Mutational analysis of a minibinder against a Roadblock/LAMTOR2 domain

The target was a bacterial Roadblock/LAMTOR2 domain-containing protein.

Target sequence: MLPEALLDRIFQLSPRVRYAAVRVGTQLWVRQREGIANASAAETDRFEELLVNPALLTLVTQRGAIDCGGARCLLVRYGQCFQFVRAWADGHVSVALDPAADVIGLAGQLDGLLEGMAS

Starting binder sequence: MTKTEQYVIDLRAKTKKAEKLVAKIGPKFGKIKRLMQKGLKVIKKIVAYMNKQKHNKGFATTARIIYAALKTFLENAIPLAKELIAEQ

This is the structural model for those sequences.
Amino acid sequence: MLPEALLDRIFQLSPRVRYAAVRVGTQLWVRQREGIANASAAETDRFEELLVNPALLTLVTQRGAIDCGGARCLLVRYGQCFQFVRAWADGHVSVALDPAADVIGLAGQLDGLLEGMAS
Amino acid sequence: MTKTEQYVIDLRAKTKKAEKLVAKIGPKFGKIKRLMQKGLKVIKKIVAYMNKQKHNKGFATTARIIYAALKTFLENAIPLAKELIAEQ
């Protein structure tokens, strides 16, 4: 599936999706919901998705491989959002959710969506 | 040489390479330059701790996990710095 089509599907899951990114190798597609408060800058998005999130996924994947059956996803509570991060294809998907979102429910929907696309 | 010693040598070499490239990033990308420099400073502190633990067999699993994460950051930081230099 093309990254733009995946971004369409992610934003359709909920109006609480503030931001989503798809990384494939070194390429990055970013989409942000219009009119959100405290929207991130493009430089910050590149730092987060190309450096931070790949390192975090590597860390939890290595830890999970010991005795937890690997890693499925990360949920990080930042001061202004929840961030969902999961490996997908040759990269990852990252989704910022409004703190008021049903984060556990949306994480399950994201897992199902990405699992269906990866097979 | 222990595995942890090997990780420290590799991480220091990659950190020096990333630092040289990040220093060349111009004012157009000042915010991400500063973020990358802060990340590299944290990495240097972590690597210094790994070096202190290099003969500690109880640290070996922790060292391997940390190495994988820091290697990922550094190996991605190098091409990102090159792109930012070229984009200015």
């Amino acid at each position: 599936m093309l990254p733009e089509a995946l971004l369409d599907r992610i934003f359709q899951l909920s109006p609480r999706v503030r931001y989503a990114a798809v990384r494939v190798g070194t390429q990055l597609w970013v989409r942000q919901r219009e009119g959100i408060a405290n929207a991130s800058a493009a430089e910050t998005d590149r730092f987060e998705e190309l450096l931070v999130n790949p390192a975090l996924l590597t860390l939890v994947t290595q830890r999970g491989a010991i005795d937890c059956g690997g890693a499925r996803c990360l949920l990080v509570r930042y001061g202004q959002c929840f961030q969902f991060v999961r490996a997908w294809a040759d990269g990852h998907v990252s989704v910022a959710l409004d703190p008021a979102a049903d984060v556990i429910g949306l994480a399950g929907q994201l897992d199902g969506l990405l699992e269906g696309m990866a097979s | 040489m222990t595995k942890t010693e090997q990780y420290v040598i590799d991480l220091r070499a990659k950190t020096k390479k990333a630092e040289k490239l990040v220093a060349k990033i111009g004012p157009k990308f000042g915010k991400i330059k500063r973020l990358m420099q802060k990340g590299l400073k944290v990495i240097k502190k972590i690597v210094a701790y790994m070096n202190k633990q290099k003969h500690n067999k109880g640290f070996a699993t922790t060292a391997r996990i940390i190495y994988a994460a820091l290697k990922t950051f550094l190996e991605n930081a190098i091409p990102l710095a090159k792109e930012l230099i070229a984009e200015q």

All structures and all changes in binding described here came from computation, not from measurement.

The first variant, T72→N + F73→D + L84→D, was predicted to bind much more weakly than the starting design. On the binder's third helix, T72 had rested against target P54, A55 and T58 and hydrogen-bonded to T58, while F73 lay against target L51. L84 had only grazed target R46. The variant could not be placed reliably on the target. Polar and charged groups probably suited this largely nonpolar patch poorly, although the three mutations could not be judged separately.

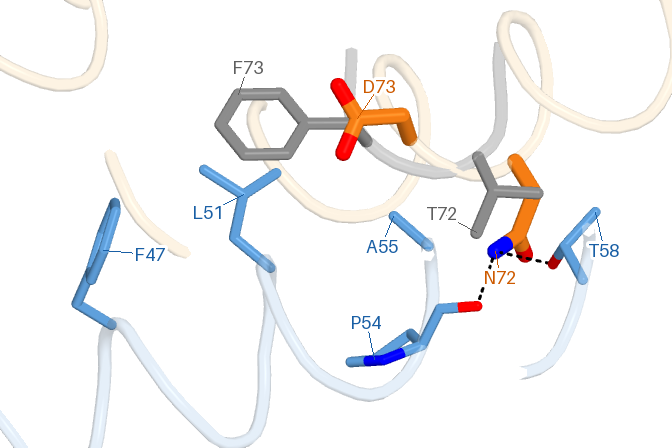
T72→N + F73→D near target L51, P54, A55 and T58, with old side chains in gray, new ones in orange and target residues in blue. The close-ups each come from a single predicted structure, whose polar contacts are dashed; a bond that most other predictions lack is treated as absent in the text.

K31→H + I32→R was also predicted to bind far more weakly. Both positions lay in the binder's second helix, where K31 brushed target E43 and T44, and I32 sat against target E43, R46 and F47. No dependable bound structure emerged. Arginine at 32 might have paired with E43, but it also brought a positive charge toward R46 and replaced a compact hydrocarbon beside F47.

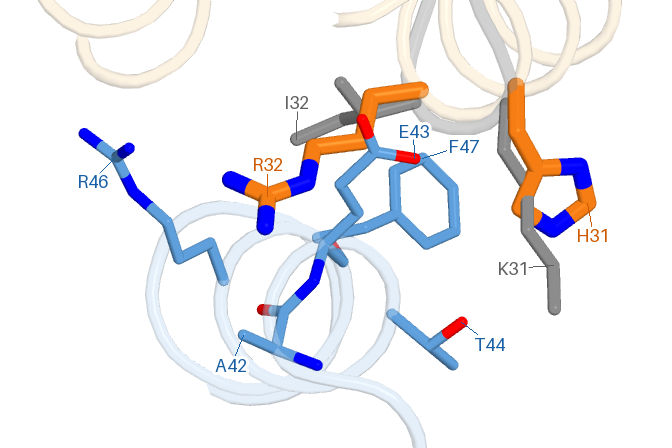
K31→H + I32→R, with the variant laid onto the earlier design's pose, near target E43, T44, R46 and F47.

For I32→K + L80→Y + E83→I, the prediction was much weaker binding, with no settled position on the target. Besides again charging position 32, this variant put a larger, more polar ring where binder L80 had met target L50 and L51. It also removed the acid through which binder E83 had formed a salt bridge with target R46. Any of these could have contributed.

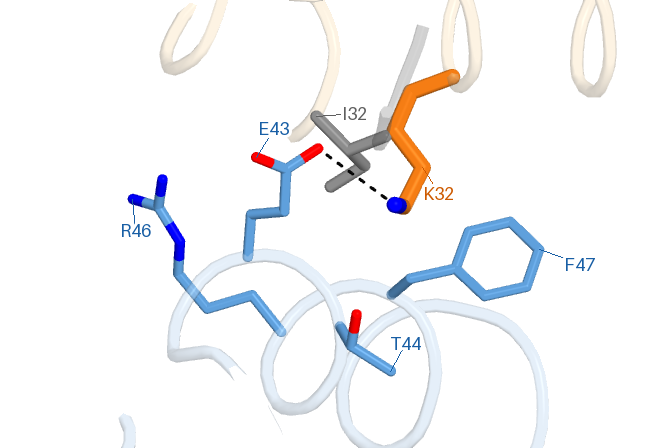
I32→K beside target E43, T44, R46 and F47.

With N76→W + E87→Q, the binder was predicted to bind far more weakly, and its placement was uncertain. In the third helix, N76 had hydrogen-bonded to the backbone of target L50, and E87 had formed a salt bridge with target R46. A bulky indole was unlikely to reproduce the geometry of the small amide, and neutral glutamine could not supply the charge.

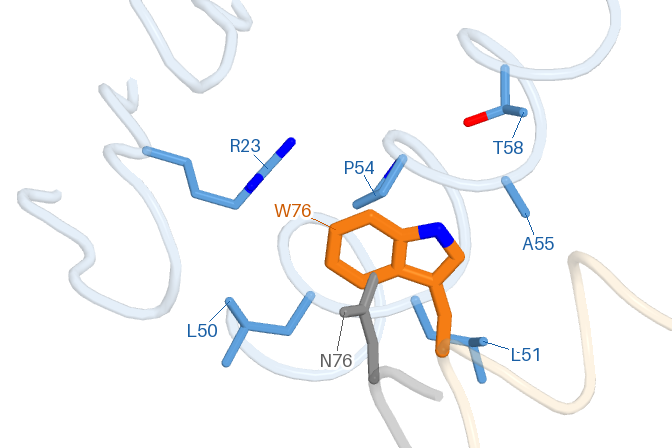
N76→W near target L50, L51, P54 and T58.

K16→A + M36→R + V42→G gave a variant predicted to bind much more weakly. Of these binder residues, only M36 had been in steady contact with the target, lying against F47 and L51. No credible complex was obtained. A charge on that hydrophobic surface was a plausible cause, but glycine at 42 may also have destabilized the second helix.

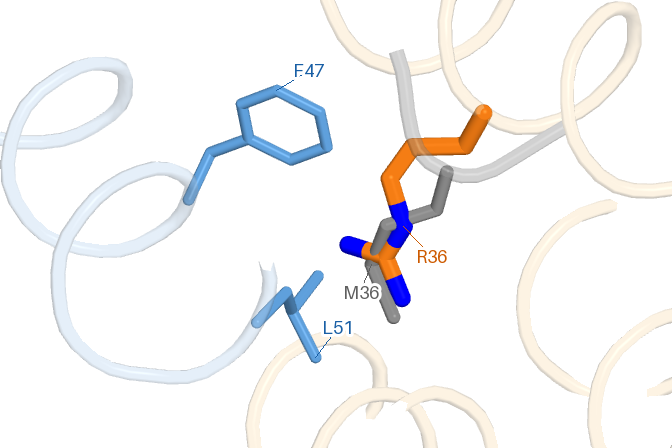
M36→R beside target F47 and L51.

The pair I32→W + L35→W was predicted to bind far more weakly as well. Both original side chains had leaned on target F47 from the second helix, and their replacements yielded no trustworthy binding arrangement. Since tryptophan kept these positions hydrophobic, crowding seemed a likelier problem than polarity.

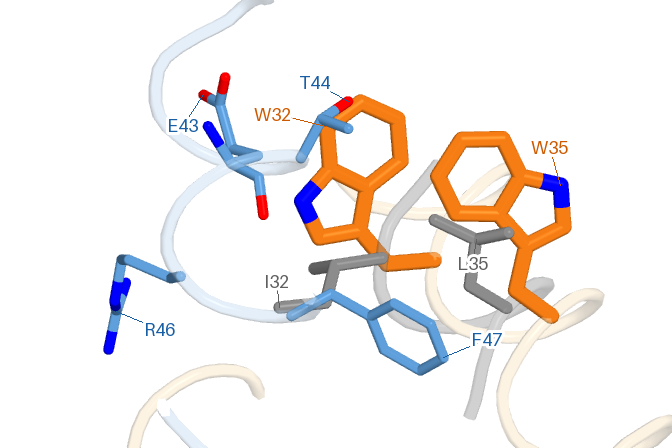
I32→W + L35→W near target E43, R46 and F47.

Much weaker binding was predicted for M36→H + I65→Y. Histidine replaced the flexible methionine next to target F47 and L51 with a rigid, polar ring, and tyrosine enlarged a third-helix residue that had rested on target Q62. The bound structure was unresolved, so neither ring could be singled out.

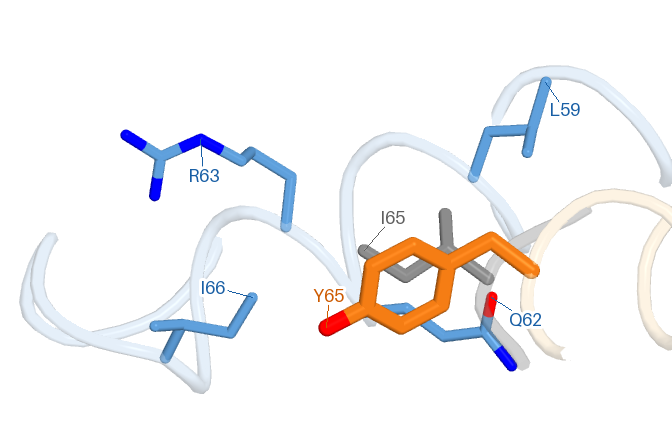
I65→Y near target L59, Q62, R63 and I66.

L35→E + I65→D + F73→Y was likewise predicted to bind far more weakly, and could not be positioned with confidence. Acids replaced the binder's hydrocarbon contacts with target F47 and Q62, and a hydroxyl was added to the ring that had met target L51. Covering these groups would probably have stripped them of water without offering suitable partners.

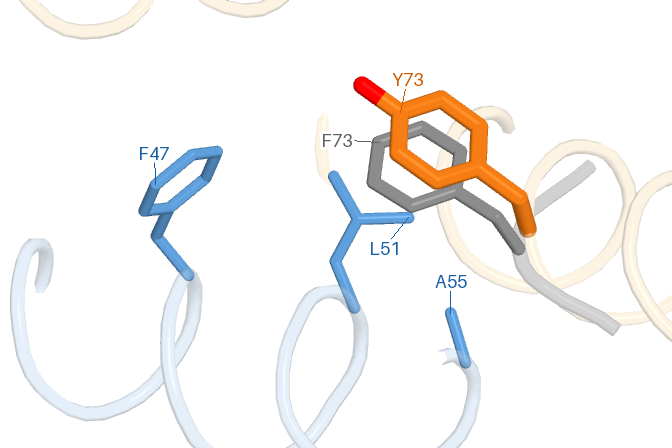
F73→Y beside target F47, L51 and A55.

The variant F73→V + E83→D was predicted to bind more weakly, a smaller setback than the earlier ones. Both mutations kept the general chemistry of the binder's side chains but shortened them. Valine may have fallen short of target L51, and aspartate of target R46, though the modelled complex was too uncertain to show this. The starting design remained the running best.

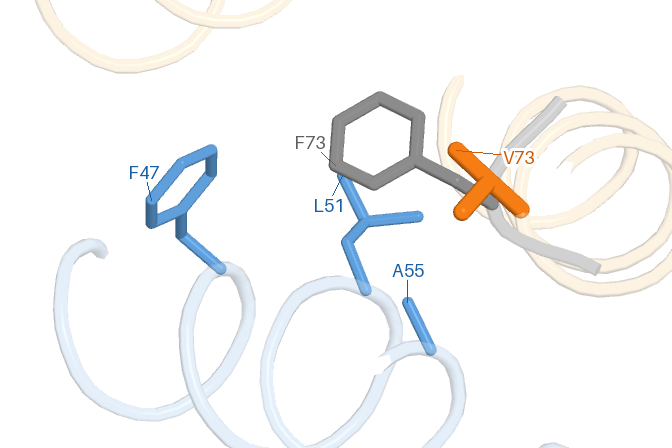
F73→V beside target F47, L51 and A55.

G30→D + G39→A was predicted to bind more tightly and became the running best. Binder position 30 skimmed target E43 both before and after. Position 39, which had lacked any steady contact, now lightly touched target F47, and binder F73 gained a contact with target A55. Glycine favors helices poorly, so replacing it at these two sites may have steadied the second helix as well as adding a little surface.

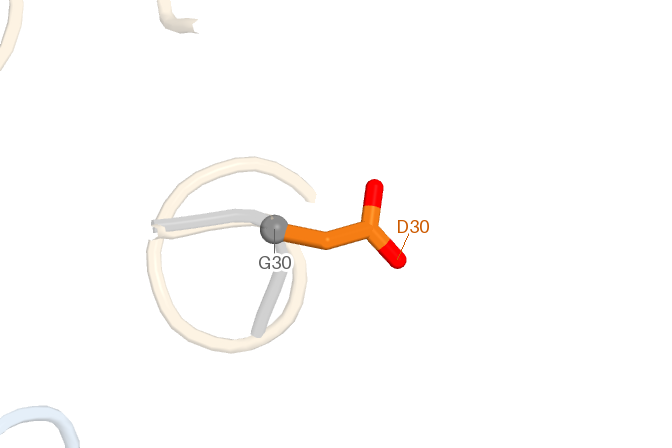
G30→D, with no target residue close enough to be drawn.

On that background, D30→A + T72→V was predicted to bind more tightly still, and both mutations were carried forward. Position 30 remained marginal to target E43, although alanine removed an acid from the vicinity of another acid. Binder V72 gave up threonine's hydrogen bond to target T58 and its contact with A55, and instead nestled against P54 and T58. Binder A39 now sat firmly on target F47. The hydrogen bond was evidently dispensable here, and a nonpolar side chain of threonine's shape may have fitted better.

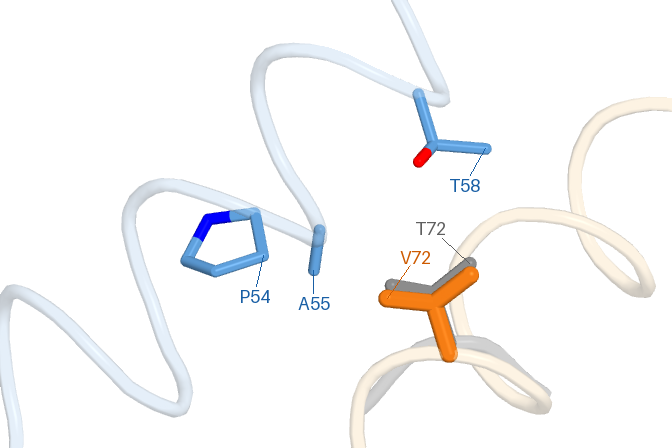
T72→V against target P54, A55 and T58.

A69→E + F73→Y was predicted to bind much more weakly than the running best. Binder A69 had lain against target L59, and F73 against target L51 and A55. The variant had no reliable bound structure. Glutamate introduced both length and charge where a methyl group had sufficed, and tyrosine again brought a hydroxyl to a nonpolar surface.

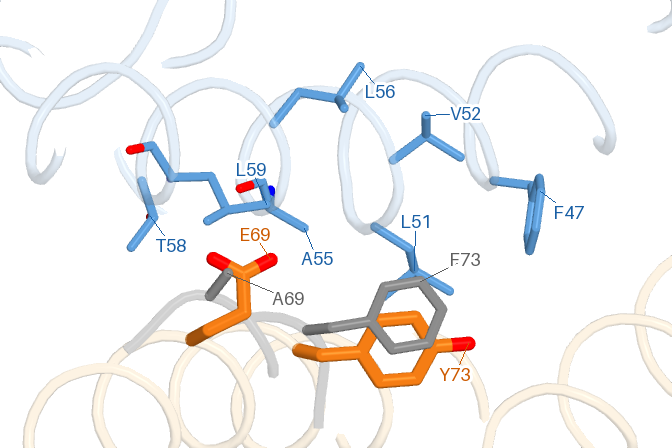
A69→E + F73→Y near target L51, A55, T58 and L59.

Tighter binding was predicted for H55→Y + T61→I + A86→E, which became the running best. Binder positions 55, in a loop, and 86, in the third helix, made no lasting target contact before or after. Binder I61, like the threonine it replaced, only grazed target I66. A hydrophobic neighbor might have suited that residue, but the contacts did not explain the gain.

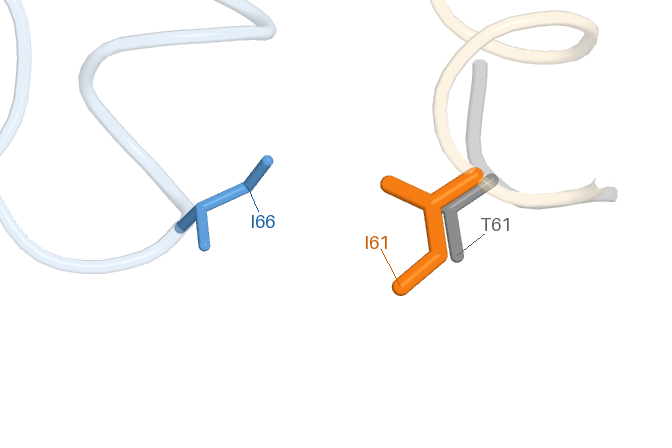
T61→I beside target I66.

K38→R + I85→L was predicted to bind more tightly, and it replaced the running best. These binder positions, in the second and third helices, had no consistent contact with the target in either design. Both new residues generally favor helices somewhat more than the old ones, so an indirect effect was possible, but the interface offered no explanation.

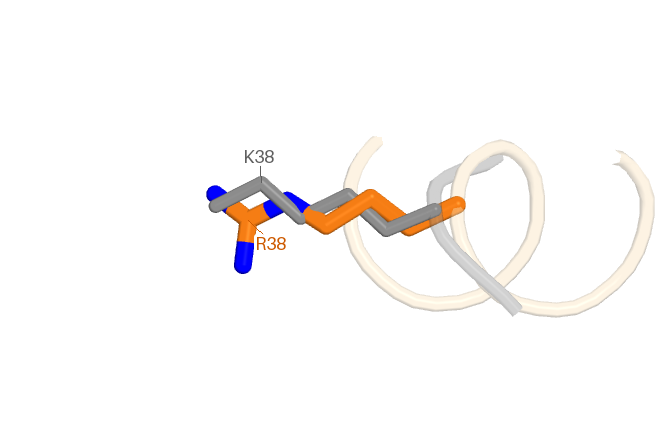
K38→R, with no target residue near enough to be shown.

F29→L + I61→V + E87→P was predicted to bind far more weakly. Binder loop residue L29 kept phenylalanine's contact with target E43, and V61 still brushed target I66, but P87 lost the salt bridge to target R46. The backbone hydrogen bonds that binder K31 and I32 had by then formed with target E43 also disappeared, as did the contact between I32 and R46. The binder's hold around E43 and R46 thus appeared to loosen, whether through the smaller loop residue, the helix-disrupting proline or the mutations in combination.

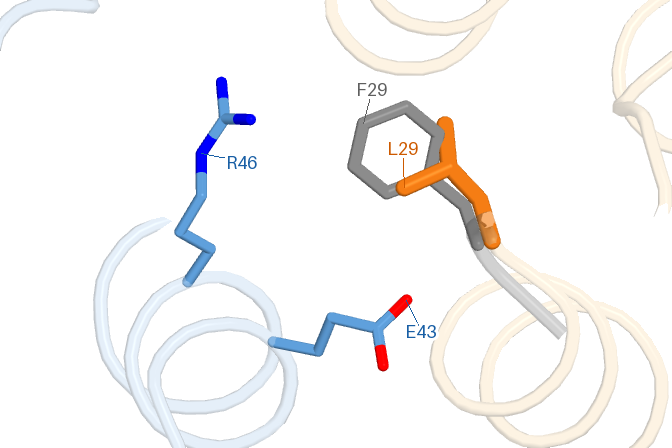
F29→L near target E43 and R46.

For A69→Q + V72→L, predicted binding was much weaker, and no convincing complex formed. Both mutations enlarged third-helix residues, one facing target L59 and the other target P54 and T58. Neither added charge, which suggested that the helix approached the target too closely here to accommodate longer side chains.

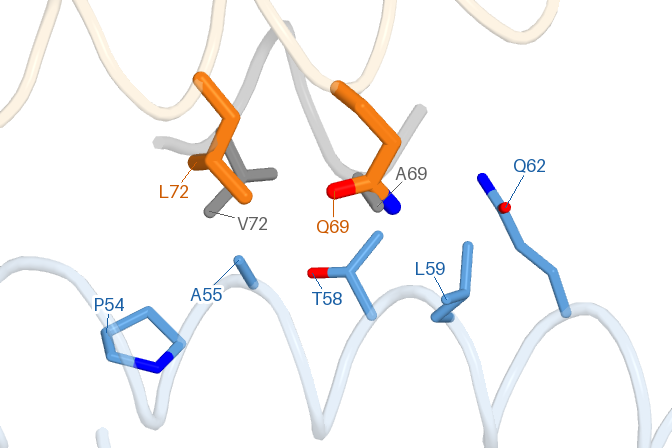
A69→Q + V72→L near target P54, T58, L59 and Q62.

I32→W + A69→H was predicted to bind far more weakly, again without a well-defined placement. Rings replaced both the isoleucine lodged among target E43, R46 and F47 and the alanine facing target L59. Every replacement tried at binder position 69 was larger and more polar than alanine, consistent with a tight, nonpolar site, although each came with another mutation.

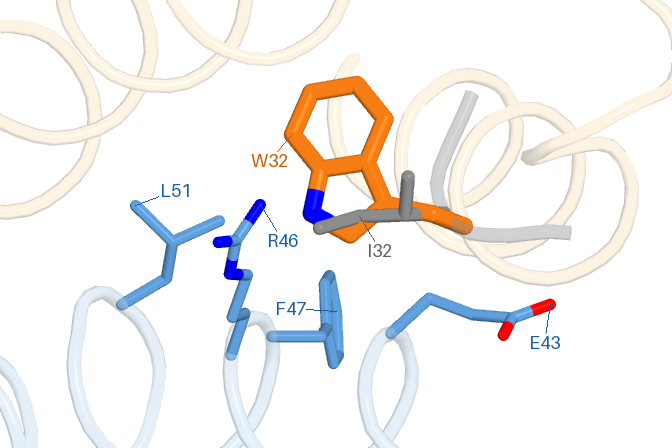
I32→W beside target E43, R46, F47 and L51.

The variant I32→F + L80→M was predicted to bind much more weakly. In the running best, I32 had combined its side-chain contacts with a backbone hydrogen bond to target E43, and L80 had covered target L50 and L51. Both replacements were hydrophobic, yet the binder could not be located reliably on the target. Shape therefore seemed to matter at one or both sites.

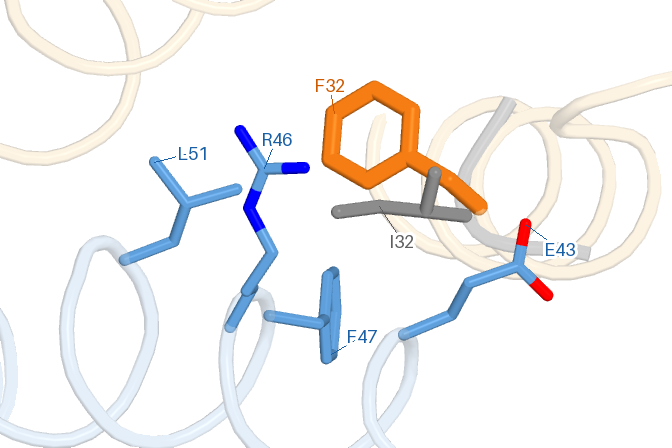
I32→F near target E43, R46, F47 and L51.

The best design overall was the one completed by K38→R + I85→L. Relative to the start it carried G30→A + K38→R + G39→A + H55→Y + T61→I + T72→V + I85→L + A86→E. It was predicted to bind far more tightly, and its interface was modelled with confidence.

Final binder sequence: MTKTEQYVIDLRAKTKKAEKLVAKIGPKFAKIKRLMQRALKVIKKIVAYMNKQKYNKGFAITARIIYAALKVFLENAIPLAKELLEEQ

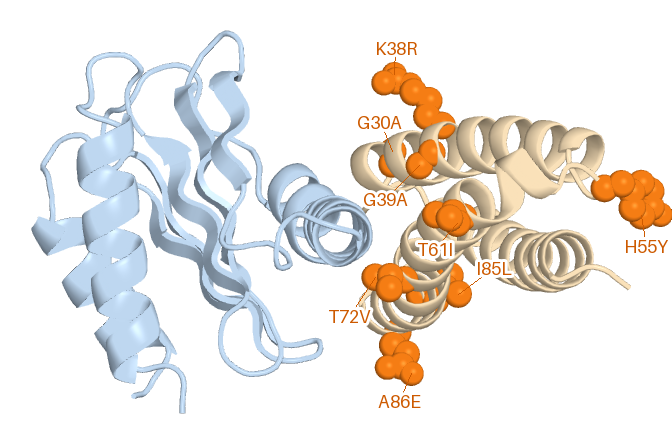
The whole final complex, with the target in pale blue, the binder in pale orange and side chains that differ from the start as orange spheres.

Taken together, the predictions favored a binder that fitted two helices closely onto the target's helical, largely hydrophobic surface, although no mutation was tested alone. Target F47 was best served by the binder's aliphatic I32, L35 and M36 and the small A39, and target L50 and L51 by L80, with M36, F73 and A77 also covering L51. Along target P54, T58, L59 and Q62, the favored binder residues were nonpolar and small or branched: V72, A69, A68 and I65. Polar contacts bordered this core. Binder N76 hydrogen-bonded to the backbone of target L50, E83 and E87 paired with target R46, and K31 hydrogen-bonded to target T44. The backbone of K31 and I32 engaged target E43, which F29 also touched.

The predictions disfavored variants that put charge or polarity into the hydrophobic core, enlarged binder positions 32, 69 or 72, replaced F73 or N76, or shortened or removed the acids facing target R46. They favored keeping these contacts and making modest changes around them, such as replacing helical glycines and exchanging threonine at 72 for a nonpolar residue of the same shape.